The target was the PBDC1 homolog of Schizosaccharomyces pombe: MLSTKIDAENAENAAEIEMQFAVKAVEQAQIYWSLLEMRKGSELKLTKYDDEIFEDLINTFPEFKDPKTASFVNEDEMKSAKGKAAWRPFLMRYEKKVDDYNFGTLLRIKNTDEYEQETTIFVPRMQFLAYEIARNRYGLNDWIKKD

The starting binder was a 126-residue nanobody: EVQLVESGGGLVQPGGSLRLSCAASGFTFSDYAMYWVRQAPGKGLEWVATIWPKIPYKYYVDSVKGRFTISRDNAKKSLYLQMNSLRAEDTAVYYCARIEPEYGGSDFTLESLPYRGQGTLVTVSS

Computed backbone of the complex, before any changes:
């Protein structure tokens, strides 16, 4: 489930609210992309809980033991009623461990994409971390690093 | 010293196209996200599109998706808005604006934009 913080007194319409979330999410994506350009993803740690998150991911969704599962996001499946019900217990385990654990975060649909509106989706931060930690550990993001 | 100067507005028929330009000076253009906002007669400011400097991400309000394209040329310190399939409801004064580094630090509104140009008028009418 995507949770967003809205300052209703300062937001005049849906487009302004949407822009505020997009700006914050894209700024985070720029920082992350810069990190991937500087170091191989397989050498990065995104949180102090990366080992725990990855182990939890493959235990909760065993299909993530296959790197192909991490390489592509099936948005329809993830955002379906069944998908949301399956992911919710995973997200809730980090409510008190990961700052902004459920804030909207940009996730590239394919590990081979760059960040663009049509190649990304907004997901809770914990889903972003699950996919990107797995992508990084499997070396799926190493191509981004610049020499 | 930050200056933003919009141009390219004019009168166009429904279904027509226009390309807006924004010349920037007084800051390191390639470090900043930039956006277009517009103000229709008697209405408040409406965000239209945003482009970021470090990744090829562009974001559009739903009403212009598929019709408008935002772009930038860092070497020329210029921001652009290609507007296709124009409609009467696109009639507005269009402003380019710079997103401030502290955008997420407190509540933000379009009415408090410290750096925007004087605008360029787009009129879509038969």

The site comprised a helical stretch of the target from Glu12 to Trp33, together with Leu106, Glu114 to Gln117, and Thr120. Numbering is sequential along each chain rather than by an antibody scheme, and all edits were to the binder. Every structure and effect on binding came from computation, not experiment.

## Step 1: Position 109

The first edit was threonine 109 to serine in CDR3. The starting design had no reliable pose from which to read contacts. The predicted effect was to leave binding as it was. The pose remained uncertain, and the edit was dropped.

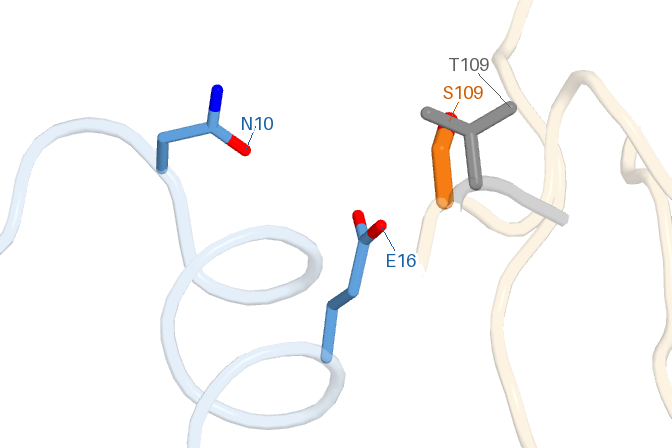
Threonine 109 to serine, with the old side chain gray, the new one orange, and target Asn10 and Glu16 blue. The close-ups each come from a single predicted structure, whose polar contacts are dashed; only those that persist from model to model count as bonds in the text.

## Step 2: Positions 99 and 106

Isoleucine 99 to proline was paired with serine 106 to glycine, both in CDR3. With these edits, the binder was predicted to grip about the same. It still lacked a dependable pose, and neither was kept.

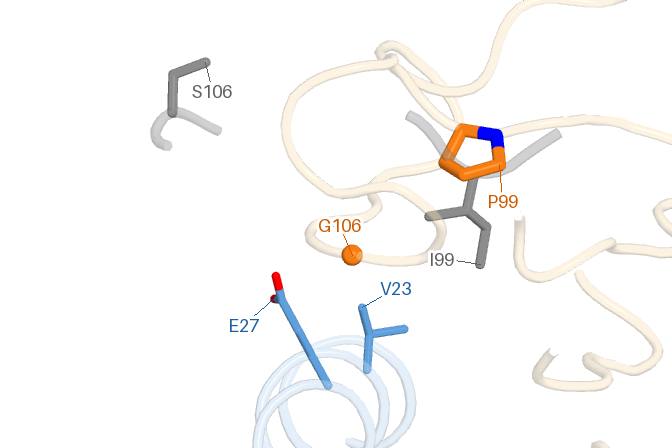
Serine 106 to glycine and isoleucine 99 to proline, with target Val23 and Glu27, the old binder overlaid on the new pose.

## Step 3: Positions 104 and 107

Glycine 104 to glutamate and aspartate 107 to valine moved a negative charge along CDR3. Modeling suggested that affinity stayed about level. Placement remained unresolved, and both were dropped.

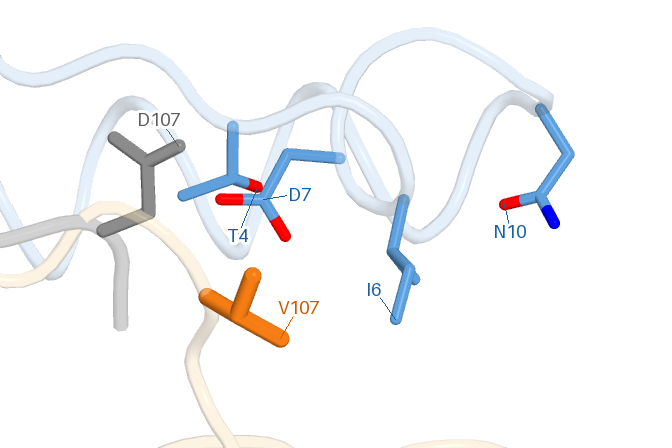
Aspartate 107 to valine, with target Thr4, Ile6, Asp7 and Asn10.

## Step 4: Positions 31, 104 and 106

Aspartate 31 to asparagine in CDR1 accompanied glycine 104 to serine and serine 106 to glycine. Against the working design, these were predicted to give a poorer binder and were discarded. No trustworthy contacts were available to explain why.

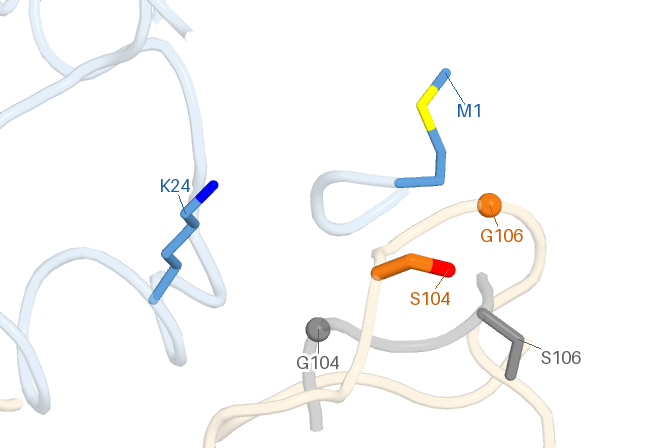
Serine 106 to glycine and glycine 104 to serine, with target Met1 and Lys24.

## Step 5: Position 107

Aspartate 107 to asparagine removed a charge while preserving shape. The edit was computed to be binding-neutral. Asn107 made no consistent target contact, and the starting sequence remained the working design.

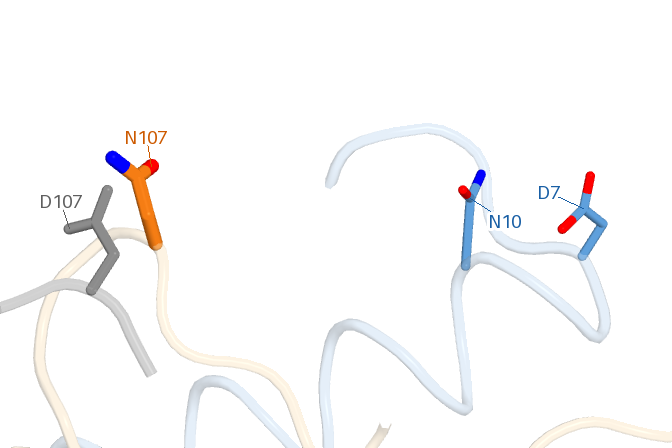
Aspartate 107 to asparagine, with target Asp7 and Asn10.

## Step 6: Positions 101, 106 and 109

Proline 101 to aspartate, serine 106 to glycine and threonine 109 to serine were combined in CDR3. Their predicted effect was to strengthen binding, and this became the working design.

Gly106 grazed target Val23, Lys24 and Glu27, Ser109 grazed target Glu16 and Gln20, and Asp101 had no regular partner. Such light contact suggested an effect on loop shape. Only the edit at 101 was previously untried, but it may have needed the others.

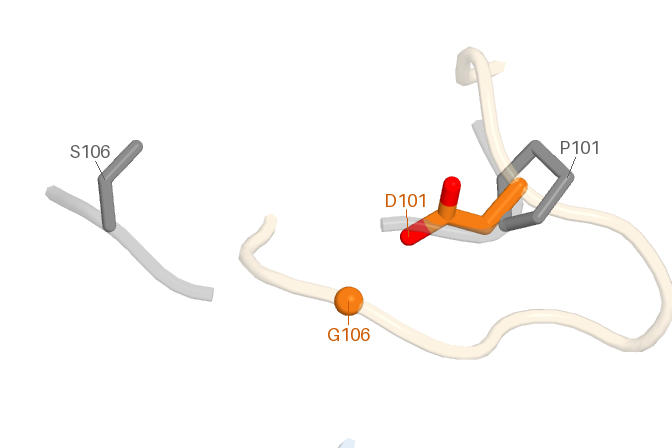
Serine 106 to glycine and proline 101 to aspartate, with the old binder overlaid on the new pose.

## Step 7: Positions 50, 52 and 56

CDR2 received threonine 50 to tyrosine, tryptophan 52 to histidine and proline 56 to lysine. Thr50 had rested on target Met19, Trp52 on target Met19, Val23, Val26 and Gln30, and Pro56 on target Glu114. With these edits, the modeled grip was about the same, and none was kept.

Tyr50 covered target Met19, Val23 and Val26, His52 retained only Val26 and Gln30, and Lys56 formed a salt bridge with target Glu114. Binder Lys54 and Tyr103 lost backbone hydrogen bonds to target Gln30, so gains and losses may have canceled.

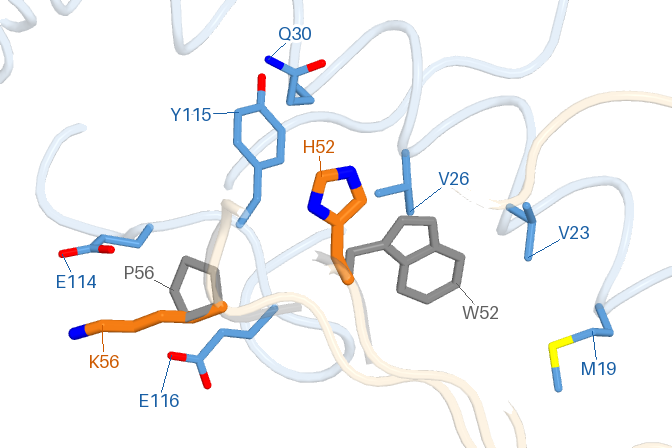
Tryptophan 52 to histidine and proline 56 to lysine, with target residues including Met19, Val26, Gln30 and Glu114.

## Step 8: Positions 35 and 59

Tyrosine 35 to valine in CDR1 came with tyrosine 59 to isoleucine in CDR2. Both tyrosines had contacted target Met19; Tyr59 had also met target Ala22 and Gln117 and hydrogen-bonded to Glu18. Modeling suggested that the binder gained slightly in affinity, and both edits were kept.

Val35 only brushed target Met19, while Ile59 lay against Met19 and Gln117. Binder Trp52, Pro53 and Pro56 gained contacts, although Phe108 lost some. The smaller side chains may have let CDR2 settle closer.

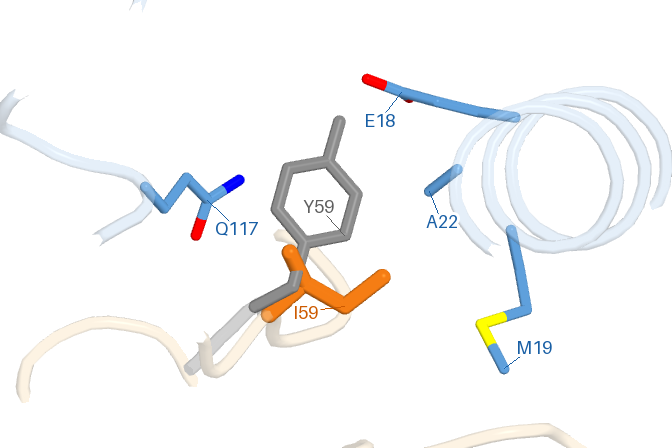
Tyrosine 59 to isoleucine, with target Glu18, Met19, Ala22 and Gln117.

## Step 9: Positions 59 and 104

Isoleucine 59 to tyrosine was paired with glycine 104 to serine. Ile59 had contacted target Met19 and Gln117, and Gly104 had skimmed target Val23 and Gln30. Against the working design, predicted binding was essentially unchanged, and the pair was dropped.

Tyr59 met target Met19 and Ala22, while Ser104 found no lasting partner. A salt bridge from binder Lys65 to target Glu118 may have offset the loss of binder Thr50 and Trp52 contacts with Met19.

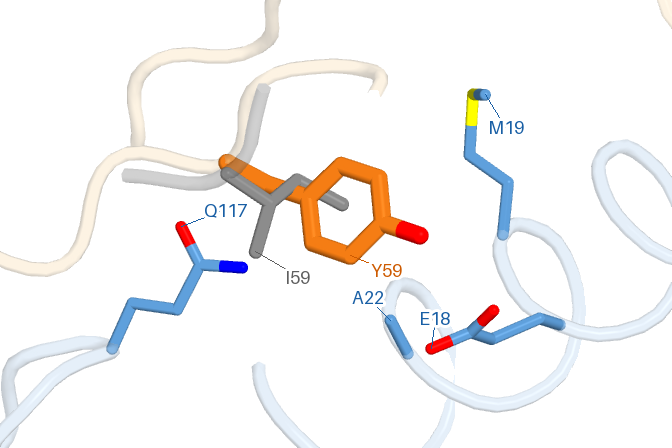
Isoleucine 59 to tyrosine, with target Glu18, Met19, Ala22 and Gln117.

## Step 10: Positions 35 and 104

Valine 35 to tyrosine and glycine 104 to serine replaced residues lightly touching target Met19 and target Val23 and Gln30, respectively. The pair was predicted to help binding and was carried forward.

Tyr35 merely grazed target Val23, Ser104 had no persistent contact, and binder Trp47 and Trp52 lost some packing. The contacts did not explain the gain.

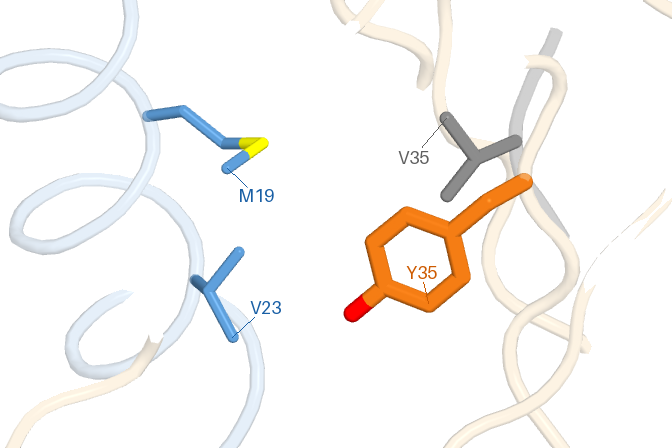
Valine 35 to tyrosine, with target Met19 and Val23.

## Step 11: Positions 35, 55 and 107

The edits were tyrosine 35 to valine, isoleucine 55 to valine and aspartate 107 to glutamate. Tyr35 had grazed target Val23, Ile55 in CDR2 had nestled against target Ala29, Gln30, Trp33 and Tyr115, and Asp107 had formed a salt bridge with target Lys24. The predicted effect was to weaken binding, and all were discarded.

Val35 brushed target Met19, the shorter Val55 no longer reached target Ala29, and Glu107 lost the salt bridge despite its unchanged charge. Either loss could have contributed.

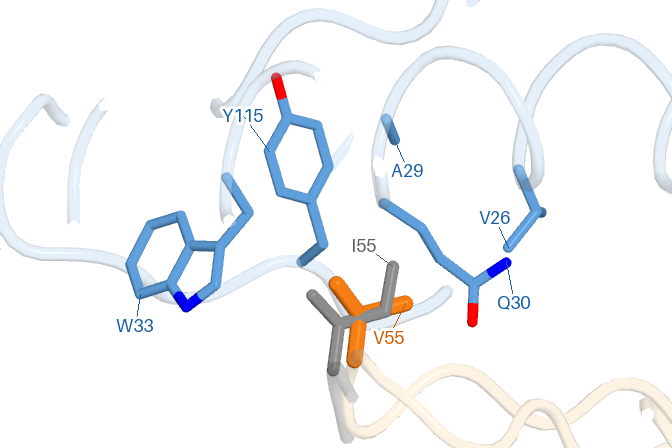
Isoleucine 55 to valine, with target Val26, Ala29, Gln30, Trp33 and Tyr115.

## Step 12: Positions 59 and 99

Isoleucine 59 to tyrosine accompanied isoleucine 99 to aspartate. Ile59 had lightly touched target Met19, Ala22 and Gln117, and Ile99 had no regular target partner. With these edits, the binder was predicted to grip far worse, and neither was kept.

No reliable pose remained. Because Tyr59 had been tolerated earlier, the likelier cause was a charge replacing a hydrophobic residue at the base of CDR3.

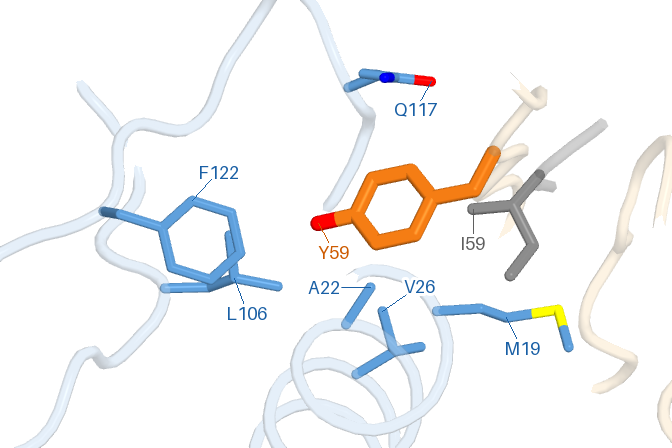
Isoleucine 59 to tyrosine, with target residues including Met19, Ala22 and Gln117.

## Step 13: Positions 35 and 59

Tyrosine 35 to tryptophan and isoleucine 59 to tyrosine enlarged residues that had skimmed target Val23 and target Met19, Ala22 and Gln117, respectively. Modeling suggested that the binder lost affinity, and the working design stood.

Trp35 pressed on target Met19 and Tyr59 hydrogen-bonded to target Glu18, but binder Pro53, Ile55 and Pro56 lost contacts. The added bulk may have shifted CDR2.

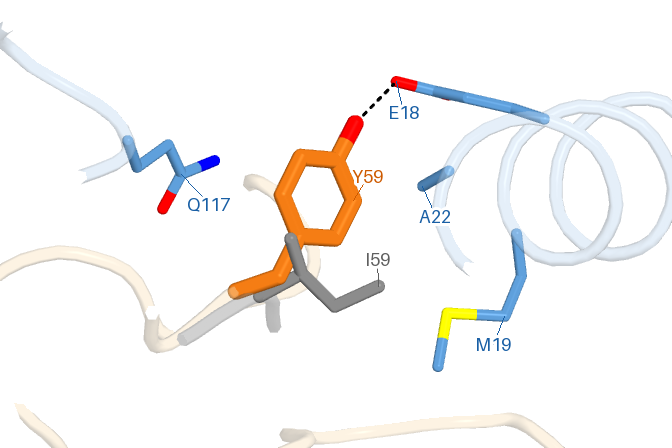
Isoleucine 59 to tyrosine, with target Glu18, Met19, Ala22 and Gln117.

## Step 14: Position 99

Isoleucine 99 to proline was made alone, at a residue without consistent target contact. Against the working design, it was predicted to give a far better binder and was kept.

Pro99 had no regular target partner either. However, binder Ser104 gained a backbone hydrogen bond to target Glu27, and binder Tyr103 and Trp47 reached target Ile31 and Ala15, respectively, although the salt bridge to target Lys24 disappeared. Proline restricts the backbone and may have oriented CDR3 favorably. Its neutral showing in step 2 suggested that this depended on edits adopted since.

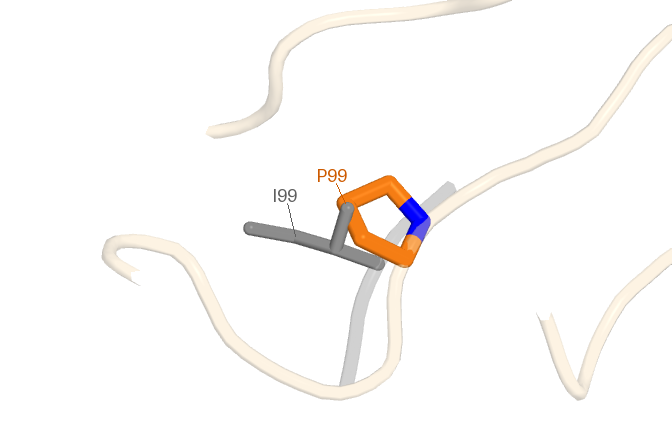
Isoleucine 99 to proline, with no target residue near enough to draw.

## Step 15: Positions 59 and 104

Isoleucine 59 to tyrosine came with serine 104 to glycine. Ile59 had rested on target Met19, and Ser104 had hydrogen-bonded to target Glu27. The pair was predicted to hinder binding greatly and was discarded.

Tyr59 hydrogen-bonded to target Glu18 and packed more widely, but Gly104 only brushed target Val23, and binder Lys54 lost its hold on target Gln30. The lost bonds plausibly outweighed the new contacts, although neither edit was isolated.

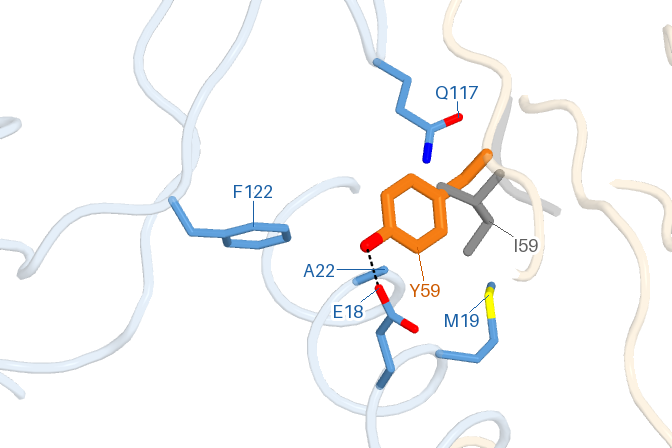
Isoleucine 59 to tyrosine, with target Glu18, Met19, Ala22, Gln117 and Phe122.

## The resulting design and the target's preferences

The best design came from step 14 and was predicted to bind far better than the start. It carried Ile59, Pro99, Asp101, Ser104, Gly106 and Ser109: EVQLVESGGGLVQPGGSLRLSCAASGFTFSDYAMYWVRQAPGKGLEWVATIWPKIPYKIYVDSVKGRFTISRDNAKKSLYLQMNSLRAEDTAVYYCARPEDEYSGGDFSLESLPYRGQGTLVTVSS

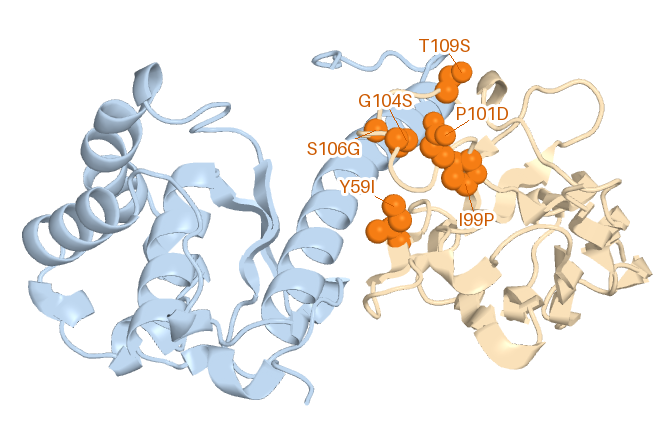
The final complex, with the target pale blue, the binder pale orange, and side chains differing from the start as orange spheres.

The predictions favored hydrophobic and aromatic cover along the target helix. Binder Tyr35, Trp47, Ile59, Phe108 and Leu110 surrounded target Met19, while binder Trp52 spanned target Val23, Val26 and Gln30. Binder Ile55, Pro56 and Tyr57 extended this cover to the target loop around Tyr115.

They also favored hydrogen bonds beside that patch, from binder Ser104 and Gly105 to target Glu27, and from binder Lys54, Phe108 and Leu110 to target Gln30, Gln20 and Glu16, respectively. Proline at binder position 99 gave the only gain traceable to a single edit, probably through loop shape.

Combinations containing binder Asp99, Trp35, or Val55 with Glu107 were disfavored, as was restoring Gly104 with Tyr59. No step that restored Tyr59 improved predicted binding, even when it added contacts, so the predictions leaned toward a compact aliphatic side chain there.